Q: A tyrosine, with its broad aromatic ring, sits almost at the tip of the target chain. What protein is this, and what binder faces it?

A: The target is the HTH-type transcriptional repressor GlcR from Eubacteriales, and the binder is an 86-residue helical miniprotein. The structures are predictions, and every verdict on binding is computed from them, not measured.

Q: So these are the sequences.

Target: MYSIERKAEILKFLEQDGKIEVNILADQFHTSRETIRRDLKDLEAQGALTRTHGGAVSIKLQDTQSDSPIHEYPLEVRGIQNYMQKQEICKKAVSFIQDGDTVFVDNSSTTMYLAQFLPPKLHVTFITNSIKFLAEASRCDCTNKLFICLGGLYNPKNLSTYDNASMAGSDYYPDKCFISCAGISSERMLTDTSIHEVSTKKYMIDASKEVFLLADHTKFEINGQFFLTDFDSIDYIITDSEVIPDSCVFLKDTNIKIISDLN

Starting binder: GLTEEEKKEFDFLKRFLGELKSIAEKLNKKAAKANEDGDPEDNLDKFLFGEDREKNPDYRVFKFVEDHMEIVEPALDELYLKEVFG

Backbone model:
């Protein structure tokens, strides 16, 4: 198993059971205890878990009886969750970018994968608040590409800036935006987990000609804490091949085009 | 798909990871033999740590494995995902 595969499975077991044991995982993954201990050390350093003698326990994101807001994993941990689906989505999403486009990209663990699929010859201008997207893009061929970083207050947990619309954004009219969300539901439409991210995403949605929502199958019939936008503001939803058709039925009466096949 | 250069790199890193894992297994076996008190999680620490660990040949081998794992595993993840998604 590659390291990203093991880490994704460890996170899945933590969400199911609240704890894991090194010996059980070493046997299940057909690997050494040392390999599992390194994975746990890395995930602890990223804020996903707390190591124990012989294993780890989940950092509870939805602690019952807590007065705290619901805790979201840091961006890089979220990037491990459903990483295959996020890669599928981003590969499809890039095919909608036309030569010469100006494109908003939000800060999310899904959109951070867009840069690696960009054609080398594509002329495109990106406008983003995501330091993570810019860092990923700098590892790729940036020929013919222009990157505009939206300034603002820095959030090191999410590798992004916020409170940026007050500074510079009123003159941008992009051809497309690529955003993600925390949830898509019949009850609350599109929702997210951070009030600061919602403000930036609303600006991106309102300013762009075409709006693409990048959301893996786990986002359907889920609610975040903050209203993002209604279904009328979205042109496309790009999702992965594991989407359950029944989870999308409530969208049939909307103008949204759902892209779920990698064809 | 991977380029021919990337395929060569991927094959090299897979072999190098296998070698690093083999070295780590030999260290763990050596530590287990040196410390028969029964807690496998502590054997490596007890075996490697002394007053002048930087002069310990086995500690230097341990650091070599750890430092290269930190580079090799992320590089393999990238090539794996590029092979799958192109």
């Amino acid at each position: 198993m590659y390291s990203i595969e093991r880490k994704a499975e460890i996170l899945k077991f933590l969400e199911q059971d609240g704890k894991i044991e090194v010996n059980i995982l070493a046997d299940q993954f057909h690997t050494s205890r040392e390999t599992i201990r390194r994975d746990l050390k890395d995930l602890e350093a990223q804020g996903a878990l707390t190591r124990t003698h012989g294993g780890a326990v989940s950092i509870k994101l939805q602690d019952t009886q807590s007065d705290s807001p619901i805790h979201e994993y840091p961006l890089e941990v979220r990037g491990i969750q459903n990483y295959m689906q996020k890669q599928e989505i981003c590969k499809k999403a890039v095919s909608f970018i036309q030569d010469g486009d100006t494109v908003f990209v939000d800060n999310s663990s899904t959109t951070m994968y867009l840069a690696q699929f960009l054609p080398p010859k594509l002329h495109v201008t990106f406008i983003t608040n995501s330091i993570k997207f810019l860092a990923e893009a700098s590892r790729c061929d940036c020929t013919n590409k222009l990157f505009i970083c939206l300034g603002g207050l820095y959030n090191p947990k999410n590798l992004s800036t916020y409170d940026n619309a007050s500074m510079a954004g009123s003159d941008y009219y992009p051809d497309k935006c690529f955003i993600s969300c925390a949830g898509i539901s019949s009850e609350r439409m599109l929702t997210d987990t951070s009030i600061h991210e919602v403000s930036t995403k609303k600006y991106m949605i309102d300013a762009s000609k075409e709006v693409f929502l990048l959301a893996d199958h786990t986002k359907f019939e889920i609610n975040g804490q903050f209203f993002l936008t209604d279904f009328d503001s979205i042109d496309y939803i790009i999702t992965d091949s594991e989407v359950i058709p029944d989870s999308c039925v409530f969208l049939k009466d909307t103008n949204i085009k759902i892209i779920s096949d990698l064809n | 798909g991977l380029t021919e250069e990337e395929k060569k790199e991927f094959d090299f890193l897979k072999r190098f990871l296998g070698e690093l894992k083999s070295i780590a297994e030999k260290l763990n076996k050596k530590a287990a033999k040196a410390n028969e008190d029964g807690d496998p999680e502590d054997n490596l620490d007890k075996f490697l740590f002394g007053e002048d660990r930087e002069k310990n040949p086995d500690y230097r081998v341990f650091k070599f494995v750890e430092d290269h794992m930190e580079i090799v595993e992320p590089a393999l993840d990238e090539l794996y995902l590029k092979e799958v998604f192109g």

The first trial is A24I/L44M/M69D/E73K. What do those binder residues touch?

A: In the third helix, Met69 rests against target Arg38, while Glu73 lies on target Ser3 and pairs with Arg6. Leu44 grazes target Glu34; Ala24 has no stable partner. The variant ranks far lower, with no reliable placement on the target. Lysine probably repels Arg6, though the changes cannot be judged separately.

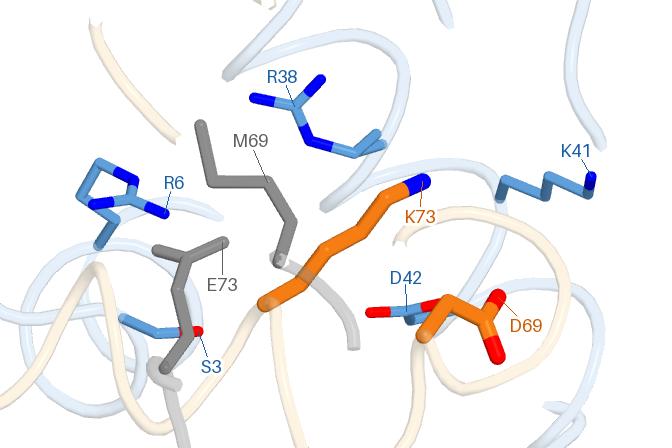
E73K and M69D near target Ser3, Arg6 and Arg38, with old side chains gray, new ones orange and target residues blue. Each close-up shows one of several predicted models, with close polar atoms joined by dashes; the discussion ignores those that don't recur across predictions.

Q: What about N28P/E66Q?

A: Asn28 brushes target Glu34, and Glu66 sits near that acid while forming a salt bridge with target Arg38. Binding is predicted to be far worse, and the pose becomes uncertain. Proline may distort the first helix, and glutamine cannot keep the charge pair.

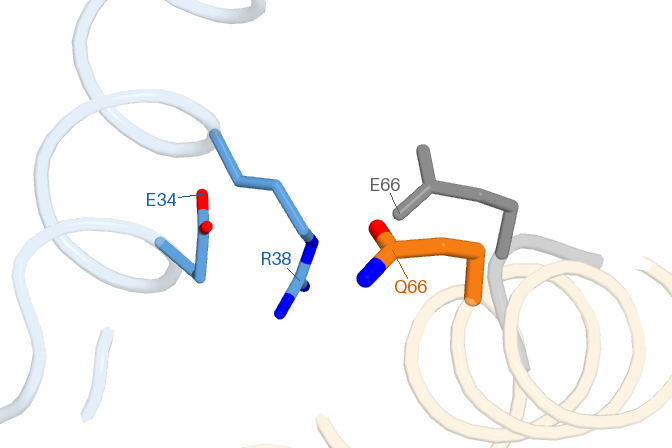
E66Q with target Glu34 and Arg38.

Q: And A24G/N28P/M69Q/F85M?

A: Besides Ala24, Asn28 and Met69, this replaces Phe85, which nestles among target Met84, Gln87, Glu88 and Phe117 while its backbone hydrogen-bonds to Lys91. The set is predicted to be very damaging, leaving no dependable pose. Glycine and proline both destabilize helices, and methionine may fill the ring's place poorly.

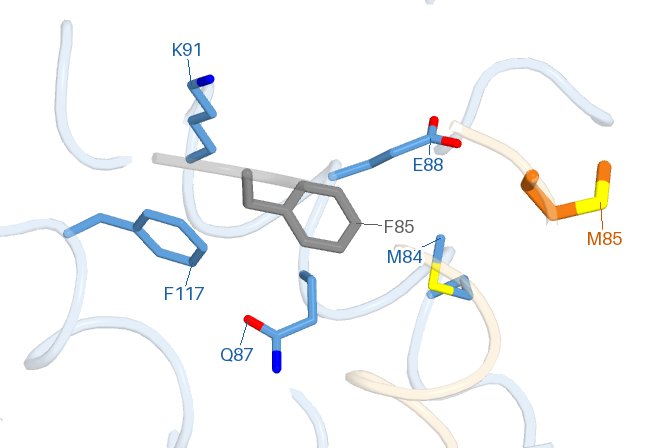
F85M among target Met84, Gln87, Glu88 and Phe117.

Q: How does L44W/D77N fare?

A: Leu44 is peripheral, but Asp77 lies against target Ser3 and Ile4 and hydrogen-bonds to their backbone. A much weaker binder is expected, its position unresolved. Backbone amides at the start of a helix welcome a negative charge, which asparagine lacks; bulky tryptophan could also be responsible.

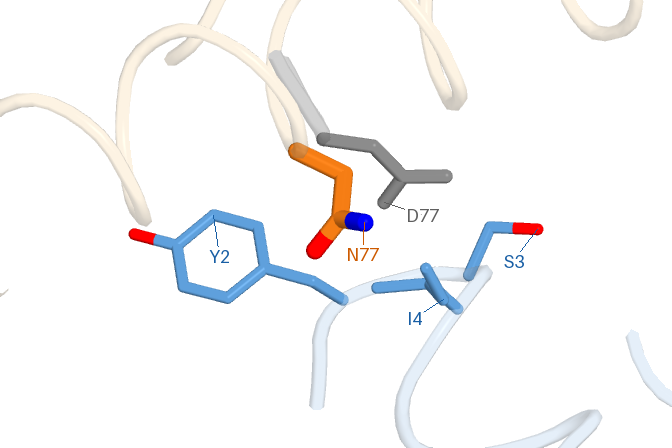
D77N beside target Tyr2, Ser3 and Ile4.

Q: What happens with D39I/E78D/V84L/F85H?

A: Alongside Phe85, this alters Glu78, which pairs with target Arg139, and Asp39 and Val84, which skim target His53 and Met84 respectively. It ranks far lower, with no trustworthy complex. Aspartate may fall short of the arginine, and histidine may be too polar for the Phe85 site.

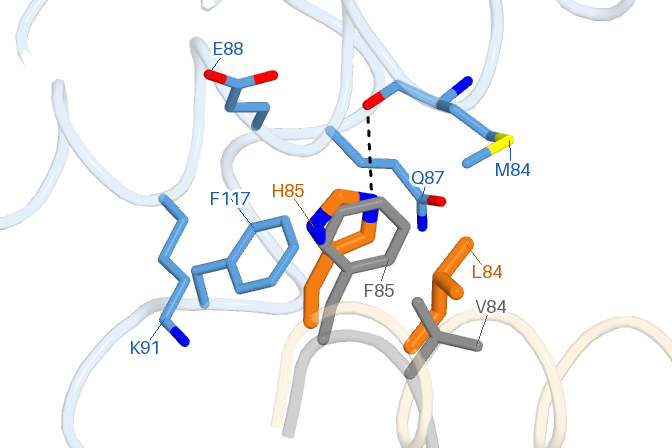
F85H and V84L near target Met84, Gln87 and Phe117.

Q: And E41R/E73Q/L76A/E78S?

A: The binder's Glu41, Glu73 and Glu78 pair with target Arg37, Arg6 and Arg139 respectively, and Leu76 leans on target Tyr2. The combination is predicted to be strongly deleterious, and its placement is unclear. Stripping acids from opposite arginines is a likely cause, compounded by shrinking the leucine.

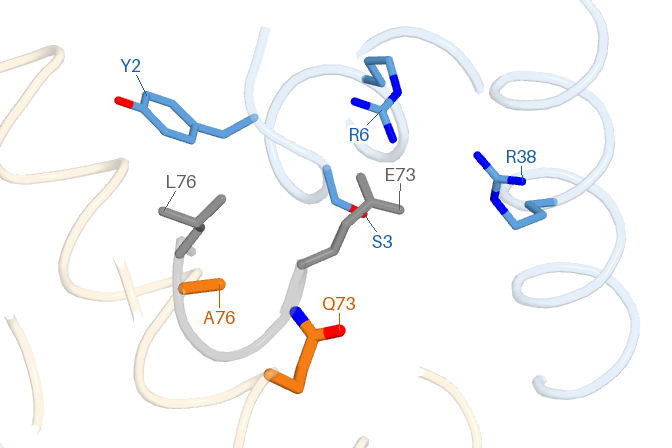
E73Q and L76A facing target Tyr2, Ser3 and Arg6.

Q: What of E5W/K33E/E41D/E66L?

A: The binder's Glu5 and Lys33 make no lasting contact, whereas Glu41 and Glu66 engage target Arg37 and Arg38. This is predicted to bind far worse, without a credible pose. Shortening one acid and making the other hydrophobic could undo their salt bridges.

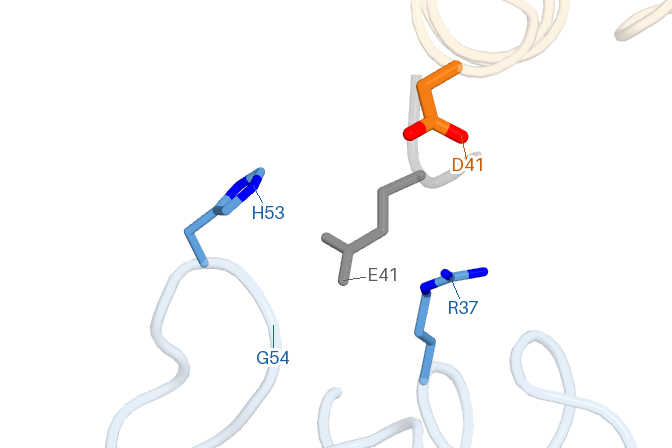
E41D near target Arg37, His53 and Gly54.

Q: Suppose the changes are E41D/D77A?

A: Glu41 holds target Arg37, and Asp77 holds the backbone of target Ser3 and Ile4. The pair ranks much lower, and no arrangement is convincing. Alanine's side chain cannot accept hydrogen bonds, though the shorter acid at 41 may contribute too.

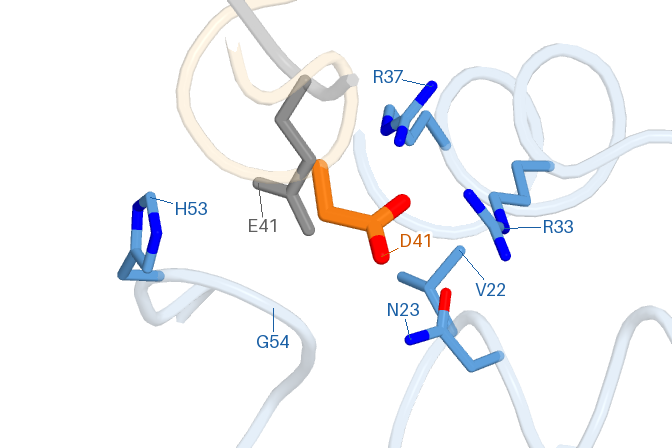
E41D with target Arg33, Arg37 and His53.

Q: How about E73N/Y80V/V84F/F85M?

A: Glu73, Val84 and Phe85 change along with Tyr80, which covers target Tyr2, Ile4 and Glu5. The prediction is for much worse binding, with the pose in doubt. Losing the original rings and the Arg6 pairing plausibly outweighs anything Phe84 offers.

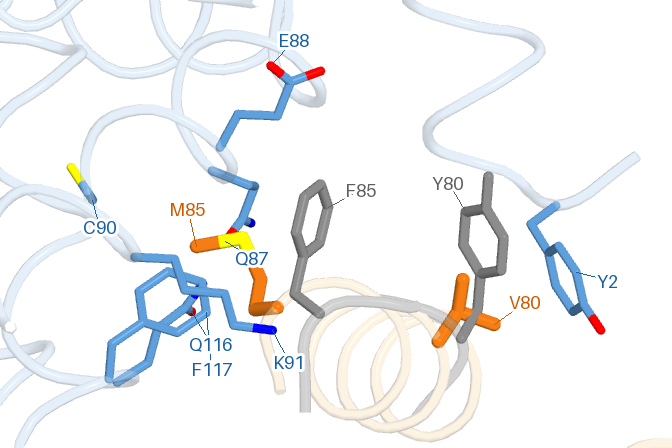
F85M and Y80V with target Tyr2, Gln87 and Phe117.

Q: And K14L/E73F?

A: Lys14 only just reaches target Tyr2, while Glu73 is the partner of target Arg6. These changes are predicted to be highly damaging, and the binder finds no settled position. Phenylalanine offers the arginine no countercharge, a shortcoming shared by the earlier replacements at 73.

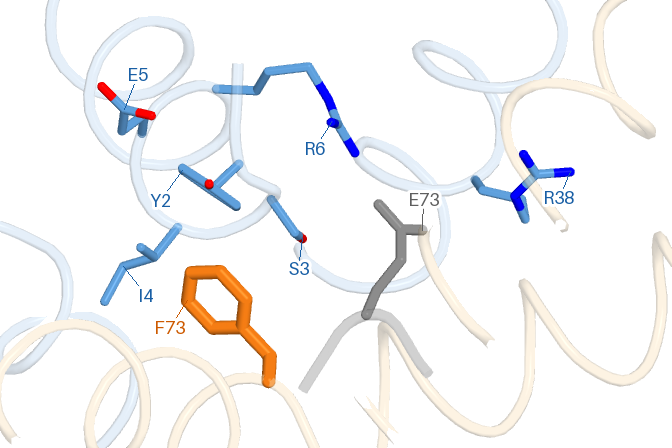
E73F near target Ser3 and Arg6.

Q: What comes of F10M/F62I/L81S/F85Y?

A: Phe10 contacts target Tyr2, Phe62 grazes target Glu34, Leu81 meets target Tyr83, and Phe85 sits by target Phe117. The variant ranks far lower and cannot be placed reliably. Serine gives up hydrophobic surface, and tyrosine's hydroxyl may fit badly, but altered packing within the binder is also possible.

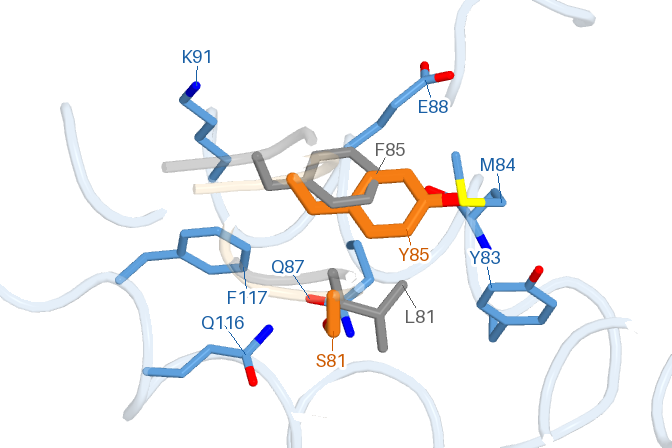
F85Y and L81S near target Tyr83, Met84 and Phe117.

Q: And N28L/E73M/D77Y/F85L?

A: Asn28 is marginal, but the others touch the target's Arg6, the backbone of its Ser3 and Ile4, and its Phe117 patch. A far weaker binder is expected, again with an uncertain pose. Hydrophobic bulk probably cannot stand in for the acids' polar bonds.

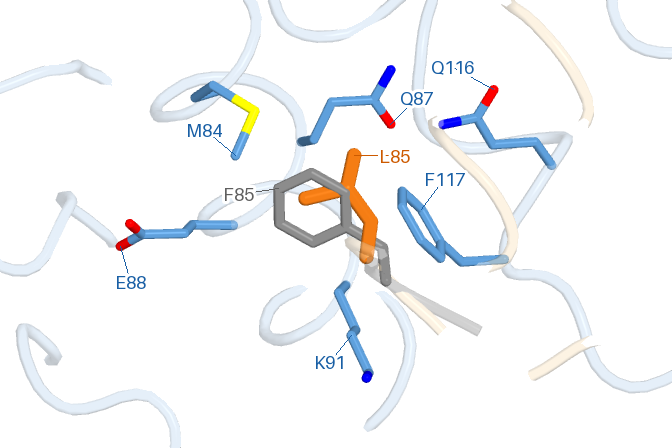
F85L among target Met84, Gln87, Glu88 and Phe117.

Q: What does L44F/E78K do?

A: Leu44 lightly touches target Glu34, and Glu78 pairs with target Arg139. The result ranks lower, so the starting design remains the running best. Phe44 presses against Glu34 and the binder's Glu66 no longer crowds that acid, but Lys78 has no stable partner. The lost salt bridge probably outweighs those gains.

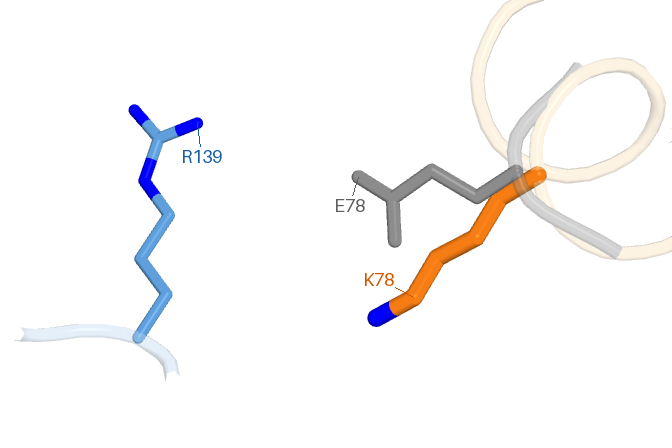
E78K with target Arg139.

Q: What about A24S/F64H?

A: Neither Ala24, in the first helix, nor Phe64, in the third, touches the target consistently. The pair is predicted to be beneficial and becomes the running best. Ser24 now brushes target Glu34 and Leu44 settles more closely against it, while His64 stays out of contact. These small shifts do not clearly explain the gain.

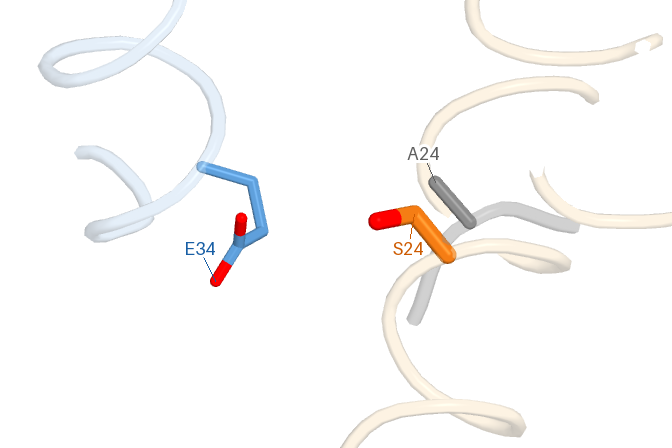
A24S beside target Glu34.

Q: And K21E/D37G/Y80W/G86S on that background?

A: Tyr80 covers target Tyr2, Ile4 and Glu5; Lys21, Asp37 and Gly86 have no regular partners. This is predicted to bind better and is carried forward. Trp80 keeps the old contacts and reaches target Tyr83. Glu21 and Ser86 graze target Thr35 and Lys91 respectively, while Gly37 stays clear. The binder's Leu81 also gains target Ile4, and its Glu66 pairs with target Lys41. The larger ring plausibly helps, though no variant isolates it.

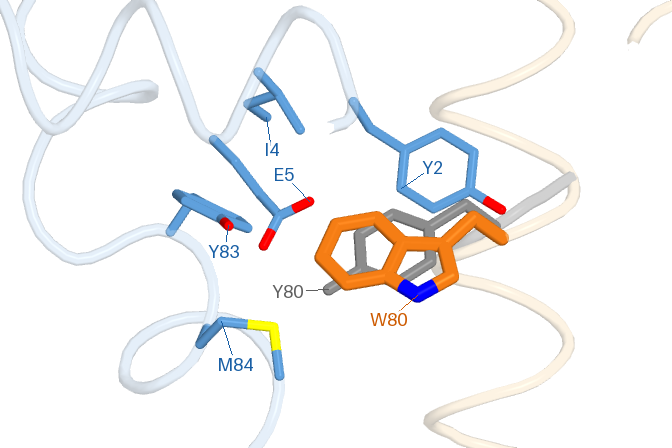
Y80W with target Tyr2, Ile4, Glu5 and Tyr83.

Q: Which design is best overall?

A: The one carrying K21E/A24S/D37G/F64H/Y80W/G86S, which ranks far higher than the start and has a confidently predicted interface.

Final binder: GLTEEEKKEFDFLKRFLGELESISEKLNKKAAKANEGGDPEDNLDKFLFGEDREKNPDYRVFKHVEDHMEIVEPALDELWLKEVFS

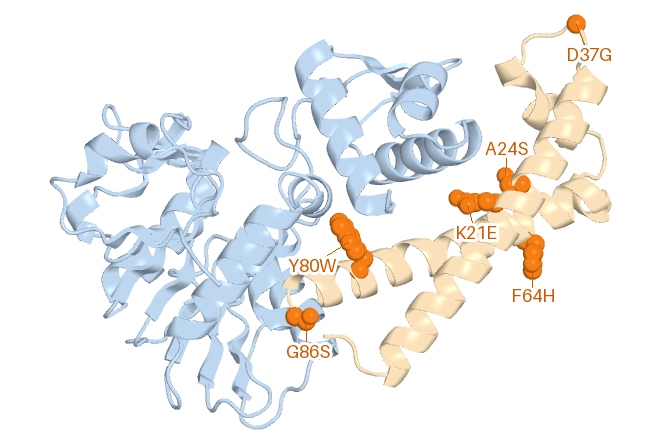
The final complex, with the target pale blue, the binder pale orange and changed side chains as orange spheres.

Q: What does this target want from a binder?

A: The predictions favor acids facing its basic residues: binder Glu41 at Arg37, Glu66 at Lys41, Glu73 at Arg6 and Glu78 at Arg139, with Asp77 on the backbone of Ser3 and Ile4. They also favor hydrophobic cover: binder Phe10 and Leu76 on Tyr2, Met69 along Arg38, a large ring at 80 and Leu81 across Ile4 and Tyr83, and Phe85 beside Met84 and Phe117.

Since every change came in a group, individual roles remain inferences. With that caveat, the predictions argue against neutralizing, reversing or shortening those acids, shrinking the hydrophobic contacts, replacing Phe85, or putting proline in the first helix.